# Editing a nanobody against a Thermincola cell wall hydrolase

The target was a cell wall hydrolase/autolysin from Thermincola: MWVVGVIFLLSICRIGLNKYREYAWQEEMYHRGIKNKVIVIDPGHGGADPGAMVGSLKEADINLSLARELKKELEGTGAKAVLTREDKGPLVPEKKMSYVQWMENLRRRREFALEEKGHILISIHGNANNSKQASGGIVYYTQFNKNNMRLASNIQEQLNLYWGADNDMLEKGLSVIAWDKMPSVLVEAGFLTNPRDRKVLSSYAGRKKLARAIAVGIKQYCDGLPEQ

The starting binder was a nanobody (VHH): QVKLEESGGGSVQAGGSLRLSCAASGHTSSIFSMGWFRQVPGKEREGVARIYIEIDFPWYADSVRDRFTISQDNAKNTVYLQMNSLKLEDTAIYYCTLKYKISAGSSQLDRVWGQGTQVTVSS

Co-folded model of the target and the binder:
């Protein structure tokens, strides 16, 4: 009887702690300020999927390098930043990438963001176009989360300032960001097929400055959230 | 199909204020954003302020942040740029612009430009 009463009380306390943690996570997600936010950075592609290629240059490697610089910039703001992958490999090990396993890798990126109690998901990509004149950054968003447009607009404006461009953020149902659990965007940081953009994306100094522009956009989004 | 009607502007001494207005007419249900660029002769146009209509969310260039305010009146399909604490460097031609979705469900946007309004700030 005494042991049953203790187990019951511990179960009630556990339920209460879980409800408090869920509430605290939601409050932090939509509360003003970047400090203590958990920014999940998703370097696109990896492993058997190189992304776009120009010669030996792989989008997947650029995405990882840029994501690492973005992590550094965001940690300088007092945010916590975590990467969905820390190396060149895929999130799900595989020798060959079928369409089904490719979709499973995309789903795992979102699962990682939930496991890390993320407040914002930023997928990092490099763009490509048949036209070598296409240039600058483009942010993709969905309507699944009401804050996606504000997040996308803040980043897009900083990318335009950096590139000297006038690109628009675009609504597109990309699988990795097509959900409502947190504000989520996909950043096409620049065009690998454009010689000027490729030079920036291929250099440490270029990636560092580009990562800073993205980080400023994220910070401006956070600073625009409501007070408590 | 969408037309812009600009008003406001003129001359003012440094530290003064002006208010620009931009009214959209025609097929306005698909407007994505409205705002202003400005151009100093011999330089390229630069973004000043923008408002994303659906979410009522303003953006400002760093050079005008805290001095300029963009707002909308959805009933009139009109946006306003309140320009306070004007400086000599704010002298430019101010172009209203909007972007709209080409068709329902499209991610493609098209842009319309106003004719421009001169703003002159003197010492």

The site combined a target helix, carrying Met149, Arg150, Ser153, Asn154 and Glu157, with an acidic loop stretch from Asp166 to Glu171. Of the nanobody's three binding loops, CDR2 lay against the helix, CDR3 faced the acidic stretch, and CDR1 reached both. Numbering runs sequentially along each chain, not by an antibody scheme, so residues here above 140 are the target's and the rest are the binder's.

All structures and binding effects were computed, with nothing measured in the lab.

## Trial 1: Y52W + R111Y

Tyr52 in CDR2 rested against the target's Ser153 and Met169 and hydrogen-bonded to Glu157, while Arg111 in CDR3 formed a salt bridge with Asp166. With tryptophan and tyrosine in their respective places, predicted affinity declined from the starting design. No reliable binding pose emerged. Either edit could have broken a polar contact, so neither could be blamed alone.

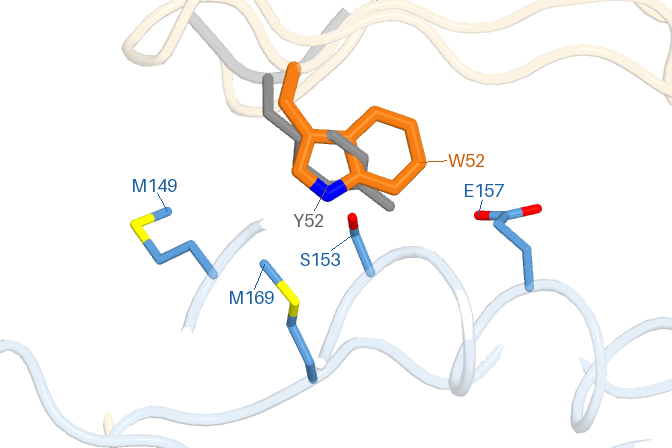
Y52W near Met149, Ser153, Glu157 and Met169, with the old side chain gray, the new one orange and target residues blue. In every panel, a dashed line is a polar contact in that particular model; the text counts only contacts that most of the models share.

## Trial 2: F57K + L109F

Phe57 in CDR2 lay against the target's Arg150 and Asn154, and Leu109 in CDR3 touched Asp168. The binder with lysine at 57 and phenylalanine at 109 was predicted to be a far stronger hit than the start, and both edits were carried forward.

Lys57 still touched Arg150 and now hydrogen-bonded to Ser153, while Phe109 reached both Asp168 and Leu170. Elsewhere, the binder's Glu54 met Met149, Ser107 met Leu170 and Lys99 gained a salt bridge to Asp166, although Lys101 lost its bridge to Glu171. A polar partner for Ser153 may have helped, but this trial did not separate the edits.

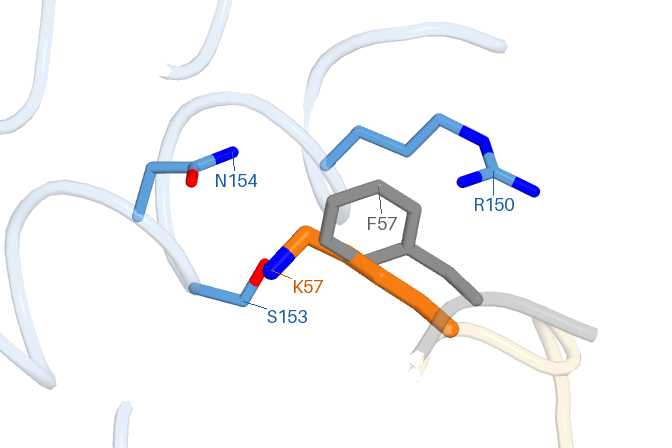
F57K beside the target's Arg150, Ser153 and Asn154.

## Trial 3: F32L

Phe32 in CDR1, now sitting against the target's Asp168 and Met169, became leucine. The variant's computed affinity decreased. Leu32 touched only Asp168, suggesting that the smaller side chain could not cover Met169 as the ring had. Lys101 regained Glu171, but Lys99 lost Asp166 and Ser107 lost Leu170.

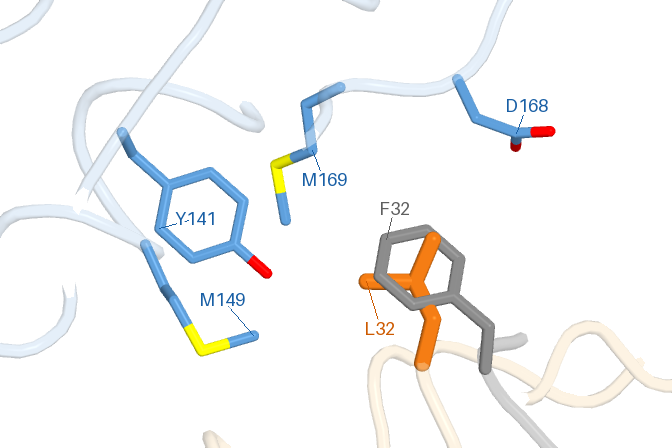
F32L among the target's Tyr141, Met149, Asp168 and Met169.

## Trial 4: K99T

Lys99 in CDR3 formed salt bridges with the target's Asp166 and Asp168 and hydrogen-bonded to the Asp166 backbone. With threonine there, predicted affinity fell far below the best design so far. The variant could not be placed with confidence. Short and uncharged, threonine probably could not replace a long, positive side chain serving neighbouring aspartates.

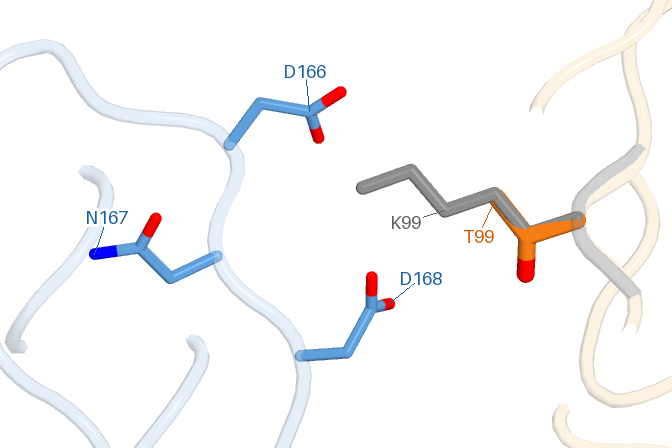
K99T laid onto the earlier design's pose, near the target's Asp166, Asn167 and Asp168.

## Trial 5: Y52N

Asparagine replaced Tyr52, which touched the target's Ser153, Glu157 and Met169 and hydrogen-bonded to Glu157. This binder was modelled as a much weaker hit than the best design so far, and its pose was uncertain. Asparagine can form hydrogen bonds, but it likely lacked the reach and broad ring needed to span helix and loop.

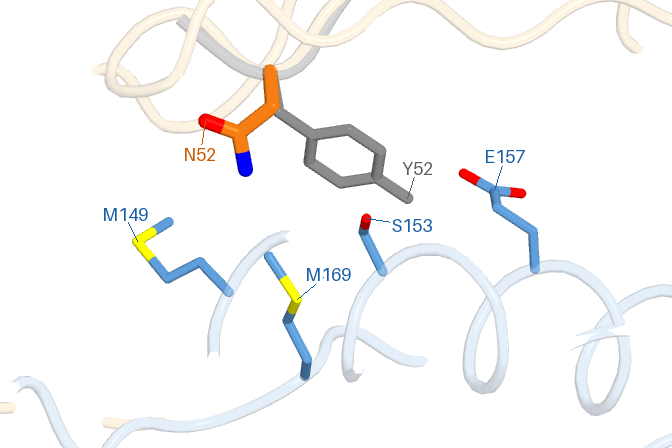
Y52N laid onto the earlier design's pose, near the target's Met149, Ser153, Glu157 and Met169.

## Trial 6: I55P

Ile55 in CDR2 nestled against the target's Met149 and Arg150, with a backbone hydrogen bond to Arg150. The proline variant's predicted affinity dropped sharply, and no dependable pose was found. Proline restricts the backbone and has no amide hydrogen, so it may have distorted CDR2 as well as removing isoleucine's hydrophobic contacts.

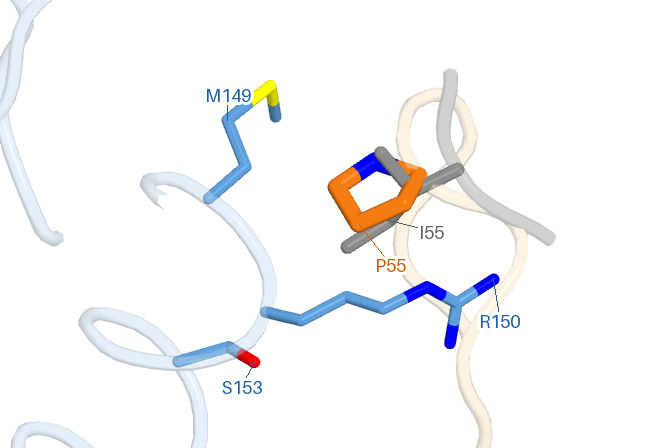
I55P laid onto the earlier design's pose, near the target's Met149, Arg150 and Ser153.

## Trial 7: K57L

Lys57, which leaned on the target's Arg150 and hydrogen-bonded to Ser153, became leucine. Computed affinity showed a large decline from the best design so far. Leu57 touched Met149 and Arg150 but offered Ser153 no hydrogen bond, and the binder's Ile55 lost its hold on Arg150. A purely hydrophobic side chain seemed a poor match for this polar spot.

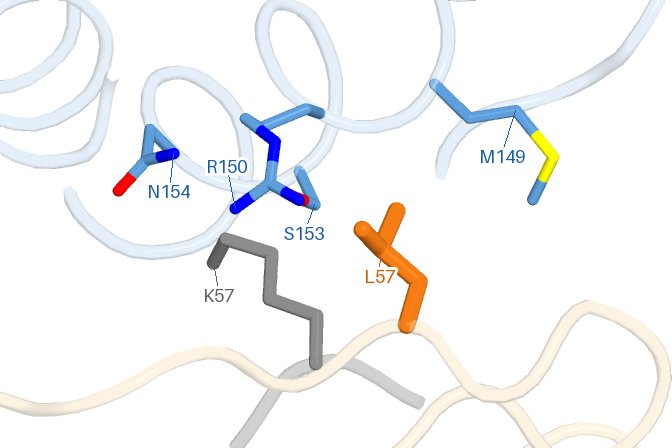
K57L beside the target's Met149, Arg150, Ser153 and Asn154.

## Trial 8: S33R

Ser33 in CDR1 had no consistent contact with the target. The binder with arginine there was predicted to be a stronger hit than the best design so far, and the edit was kept. Arg33 formed salt bridges with the target's Asp166 and Asp168, and Lys101 recovered its bridge to Glu171. Arginine's length probably delivered positive charge to acids that serine could not reach.

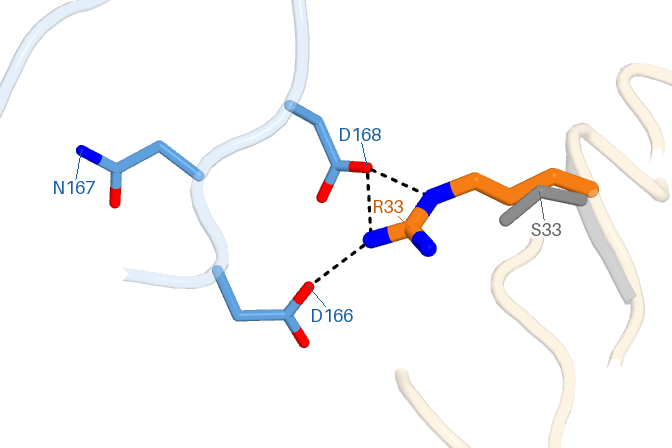
S33R beside the target's Asp166, Asn167 and Asp168.

## Trial 9: K57F + I102V

Lys57, the partner of the target's Arg150 and Ser153, reverted to phenylalanine, while Ile102 in CDR3, which had no lasting target contact, became valine. The variant's modelled affinity decreased. Phe57 touched Arg150, Ser153 and Asn154 without a hydrogen bond, and Val102 remained unengaged. Losing the bond to Ser153 was a plausible cause, though an effect of I102V could not be excluded.

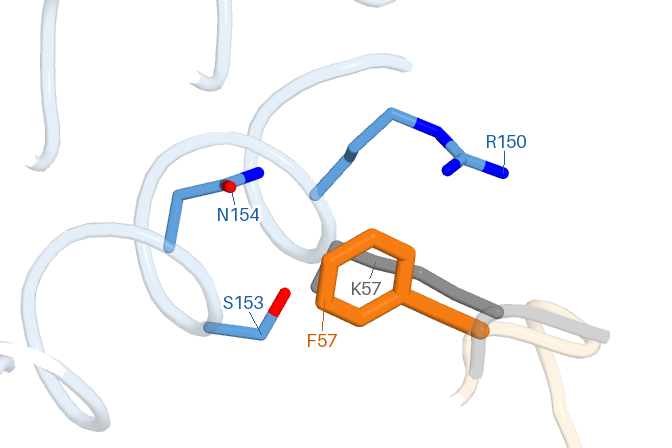
K57F beside the target's Arg150, Ser153 and Asn154.

## Trial 10: R111M

Methionine replaced Arg111, which paired with the target's Asp166. Predicted affinity declined from the best design so far. Met111 found no regular partner, and the interface rearranged. Arg33 lost Asp166, Arg50 switched from Glu157 to Asp166, and Tyr52 left Ser153, while Lys57 picked up Glu157 and Phe32 reached Met149. These gains apparently did not make up for removing a positive charge by the acidic loop.

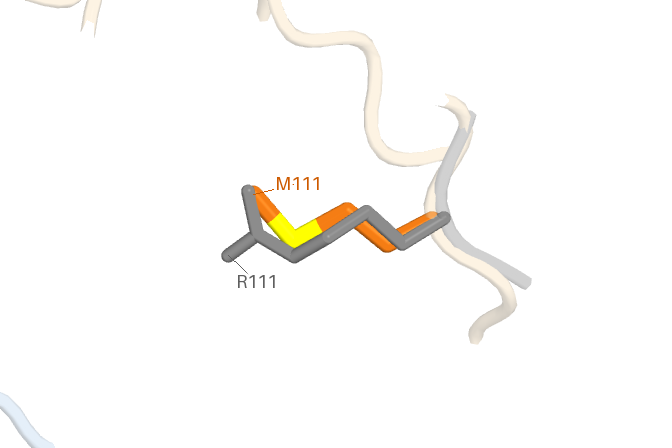
R111M with the old binder laid onto the new pose and no target residue close enough to draw.

## Trial 11: F32K

Phe32, in contact with the target's Asp168 and Met169, became lysine. This binder was computed to be a weaker hit than the best design so far. Lys32 made no stable target contact, and Lys101 lost its bridge to Glu171. Even beside an aspartate, this position seemed to need a ring's packing more than a charge.

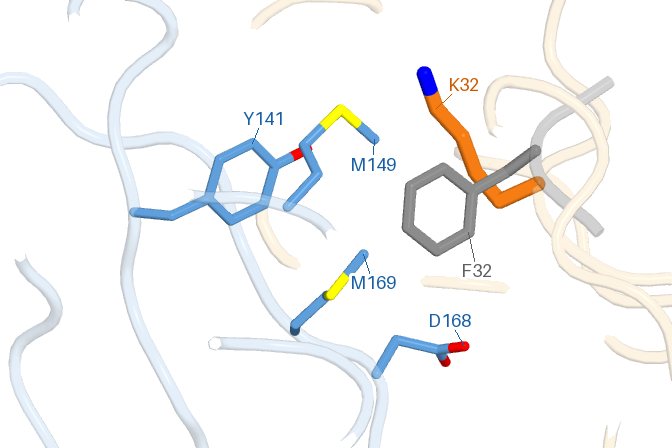
F32K among the target's Tyr141, Met149, Asp168 and Met169.

## Trial 12: S107T

Ser107 in CDR3 touched the target's Leu170. The threonine variant's predicted affinity was about the same, so serine stayed. Thr107 made the same contact, and its extra methyl group apparently added little.

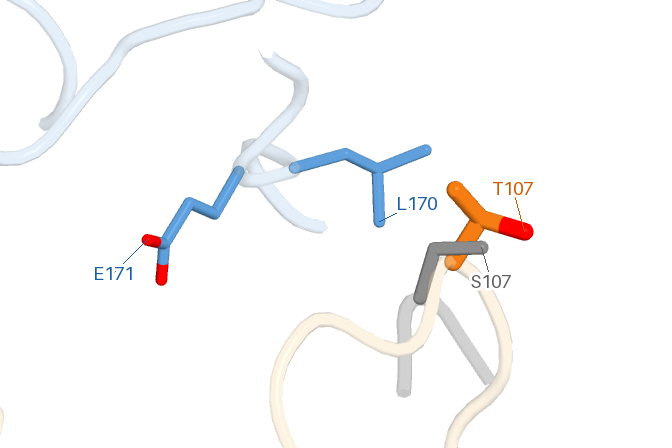
S107T beside the target's Leu170 and Glu171.

## Trial 13: F109L

Phe109, lying against the target's Asp168 and Leu170, reverted to leucine. Computed affinity showed no real departure from the best design so far, and phenylalanine was retained. Leu109 reached both residues too, so the ring appeared dispensable. That pointed toward F57K as the main contributor in trial 2, although the binder had since acquired Arg33.

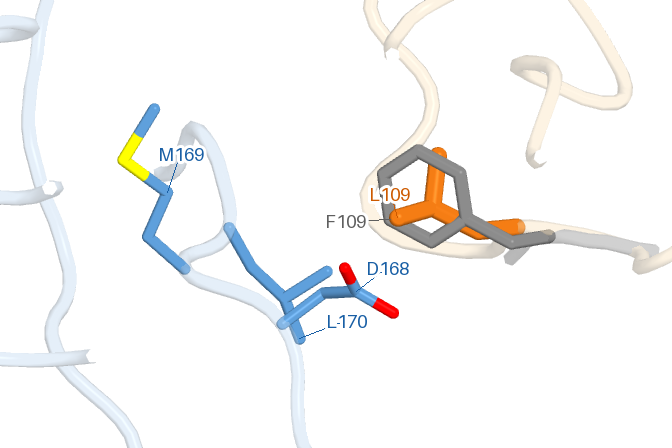
F109L beside the target's Asp168, Met169 and Leu170.

## Trial 14: K57N

Asparagine replaced Lys57, which touched the target's Arg150 and hydrogen-bonded to Ser153. The binder was predicted to be a comparable hit to the best design so far, and lysine stayed. Asn57 preserved both interactions, though Lys101 lost its bridge to Glu171. Alongside the leucine and phenylalanine results, this suggested that hydrogen bonding mattered more than charge at 57.

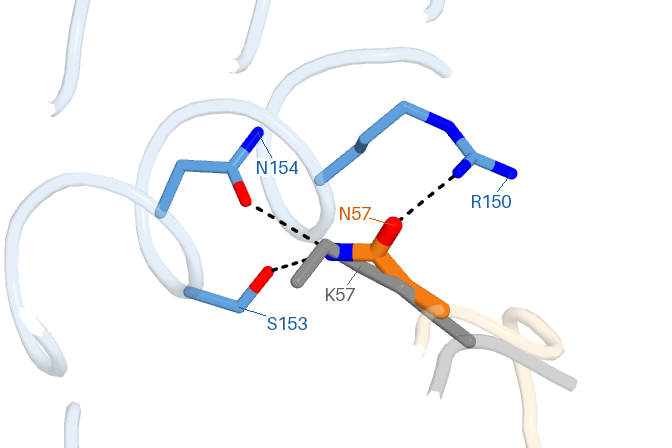
K57N beside the target's Arg150, Ser153 and Asn154.

## Trial 15: F32Y

This edit added a hydroxyl to the Phe32 ring, which rested on the target's Asp168 and Met169. The variant's modelled affinity decreased. Tyr32 touched the same residues, so the contacts did not explain the loss.

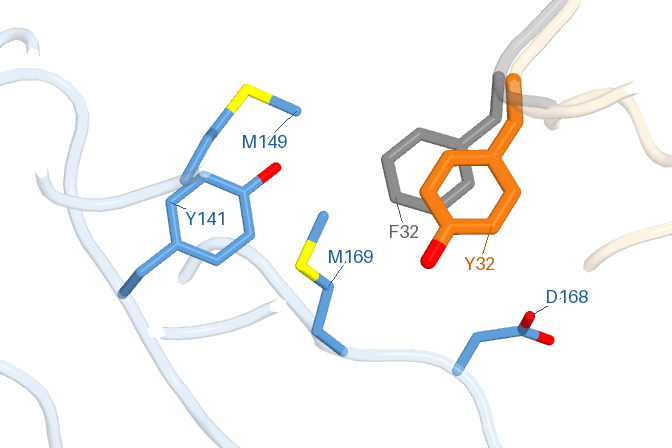
F32Y among the target's Tyr141, Met149, Asp168 and Met169.

## Trial 16: S107N

Ser107, next to the target's Leu170, became asparagine. Predicted affinity improved over the best design so far, and the edit was carried forward. Asn107 kept the Leu170 contact and added a hydrogen bond to the Glu171 backbone. Its amide probably reached a partner too distant for the hydroxyl of serine or threonine.

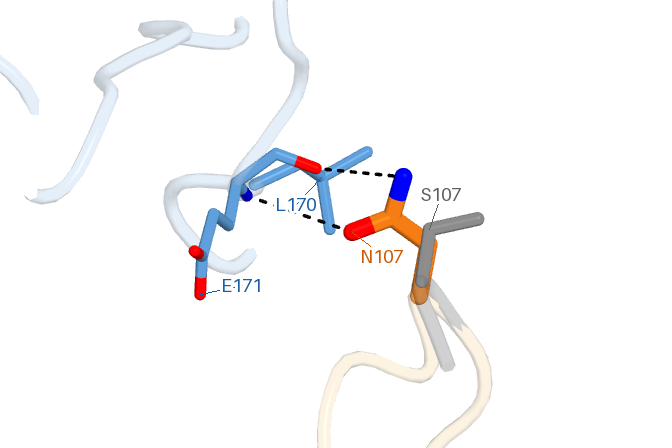
S107N beside the target's Leu170 and Glu171.

## Trial 17: F32I + Y52L

Phe32 covered the target's Asp168 and Met169, while Tyr52 spanned Ser153, Glu157 and Met169. With isoleucine at 32 and leucine at 52, the binder was predicted to be a weaker hit than the best design so far.

Ile32 kept only Asp168, and Leu52 merely grazed Ser153 and Met169, with no hydrogen bond to Glu157. Lys57 gained a bridge to Glu157, but Arg50 and Lys101 lost their salt bridges and Lys99 lost its packing against Asp168. Both missing rings may have contributed.

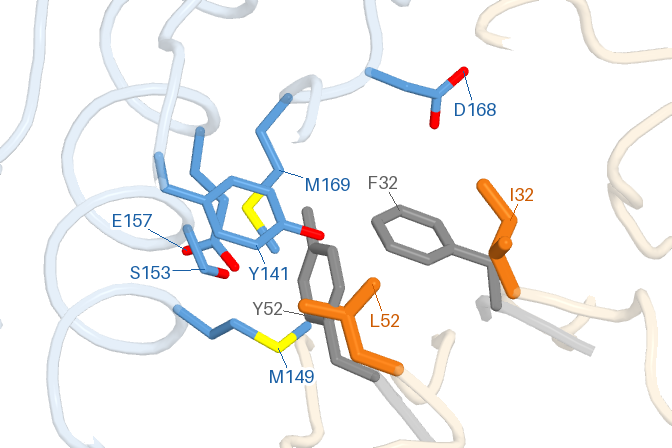
Y52L + F32I among the target's Tyr141, Met149, Ser153, Glu157, Asp168 and Met169.

## The resulting design

The best design overall carried S33R + F57K + S107N + L109F and was predicted to bind far better than the start.

Its sequence was: QVKLEESGGGSVQAGGSLRLSCAASGHTSSIFRMGWFRQVPGKEREGVARIYIEIDKPWYADSVRDRFTISQDNAKNTVYLQMNSLKLEDTAIYYCTLKYKISAGSNQFDRVWGQGTQVTVSS

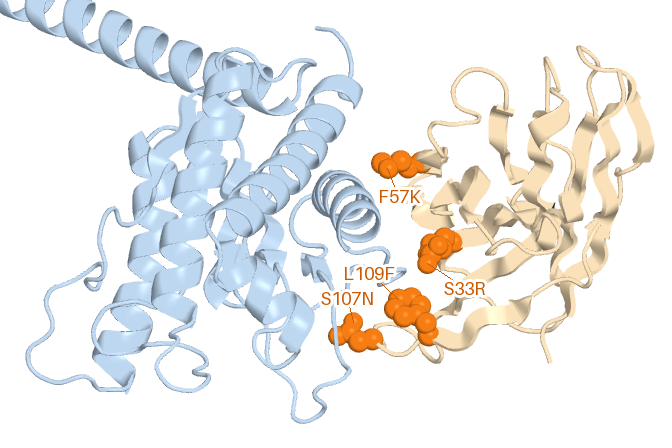
The whole final complex, with the target pale blue, the binder pale orange and side chains that differ from the start as orange spheres.

## What this target wants from a binder

At the target's acidic loop, the predictions favored long, positive side chains: Arg33 and Lys99 against Asp166 and Asp168, with Arg111 also on Asp166. Further along, they favored asparagine at binder position 107 to reach the Glu171 backbone, and accepted either leucine or phenylalanine at 109.

Around the target's Met169, they favored the rings of Phe32 and Tyr52, the latter also bonding to Glu157. Along the helix, they favored Ile55 against Met149 and Arg150, and a hydrogen-bonding lysine or asparagine at 57 for Ser153. The binder's Arg50, Glu54, Trp59 and Lys101 also made contacts but were never varied.

The changes to avoid, by these predictions, were removing the charge at 99 or 111, putting proline at 55 or a hydrophobic residue at 57, shrinking Tyr52, and replacing Phe32, even with something as similar as tyrosine.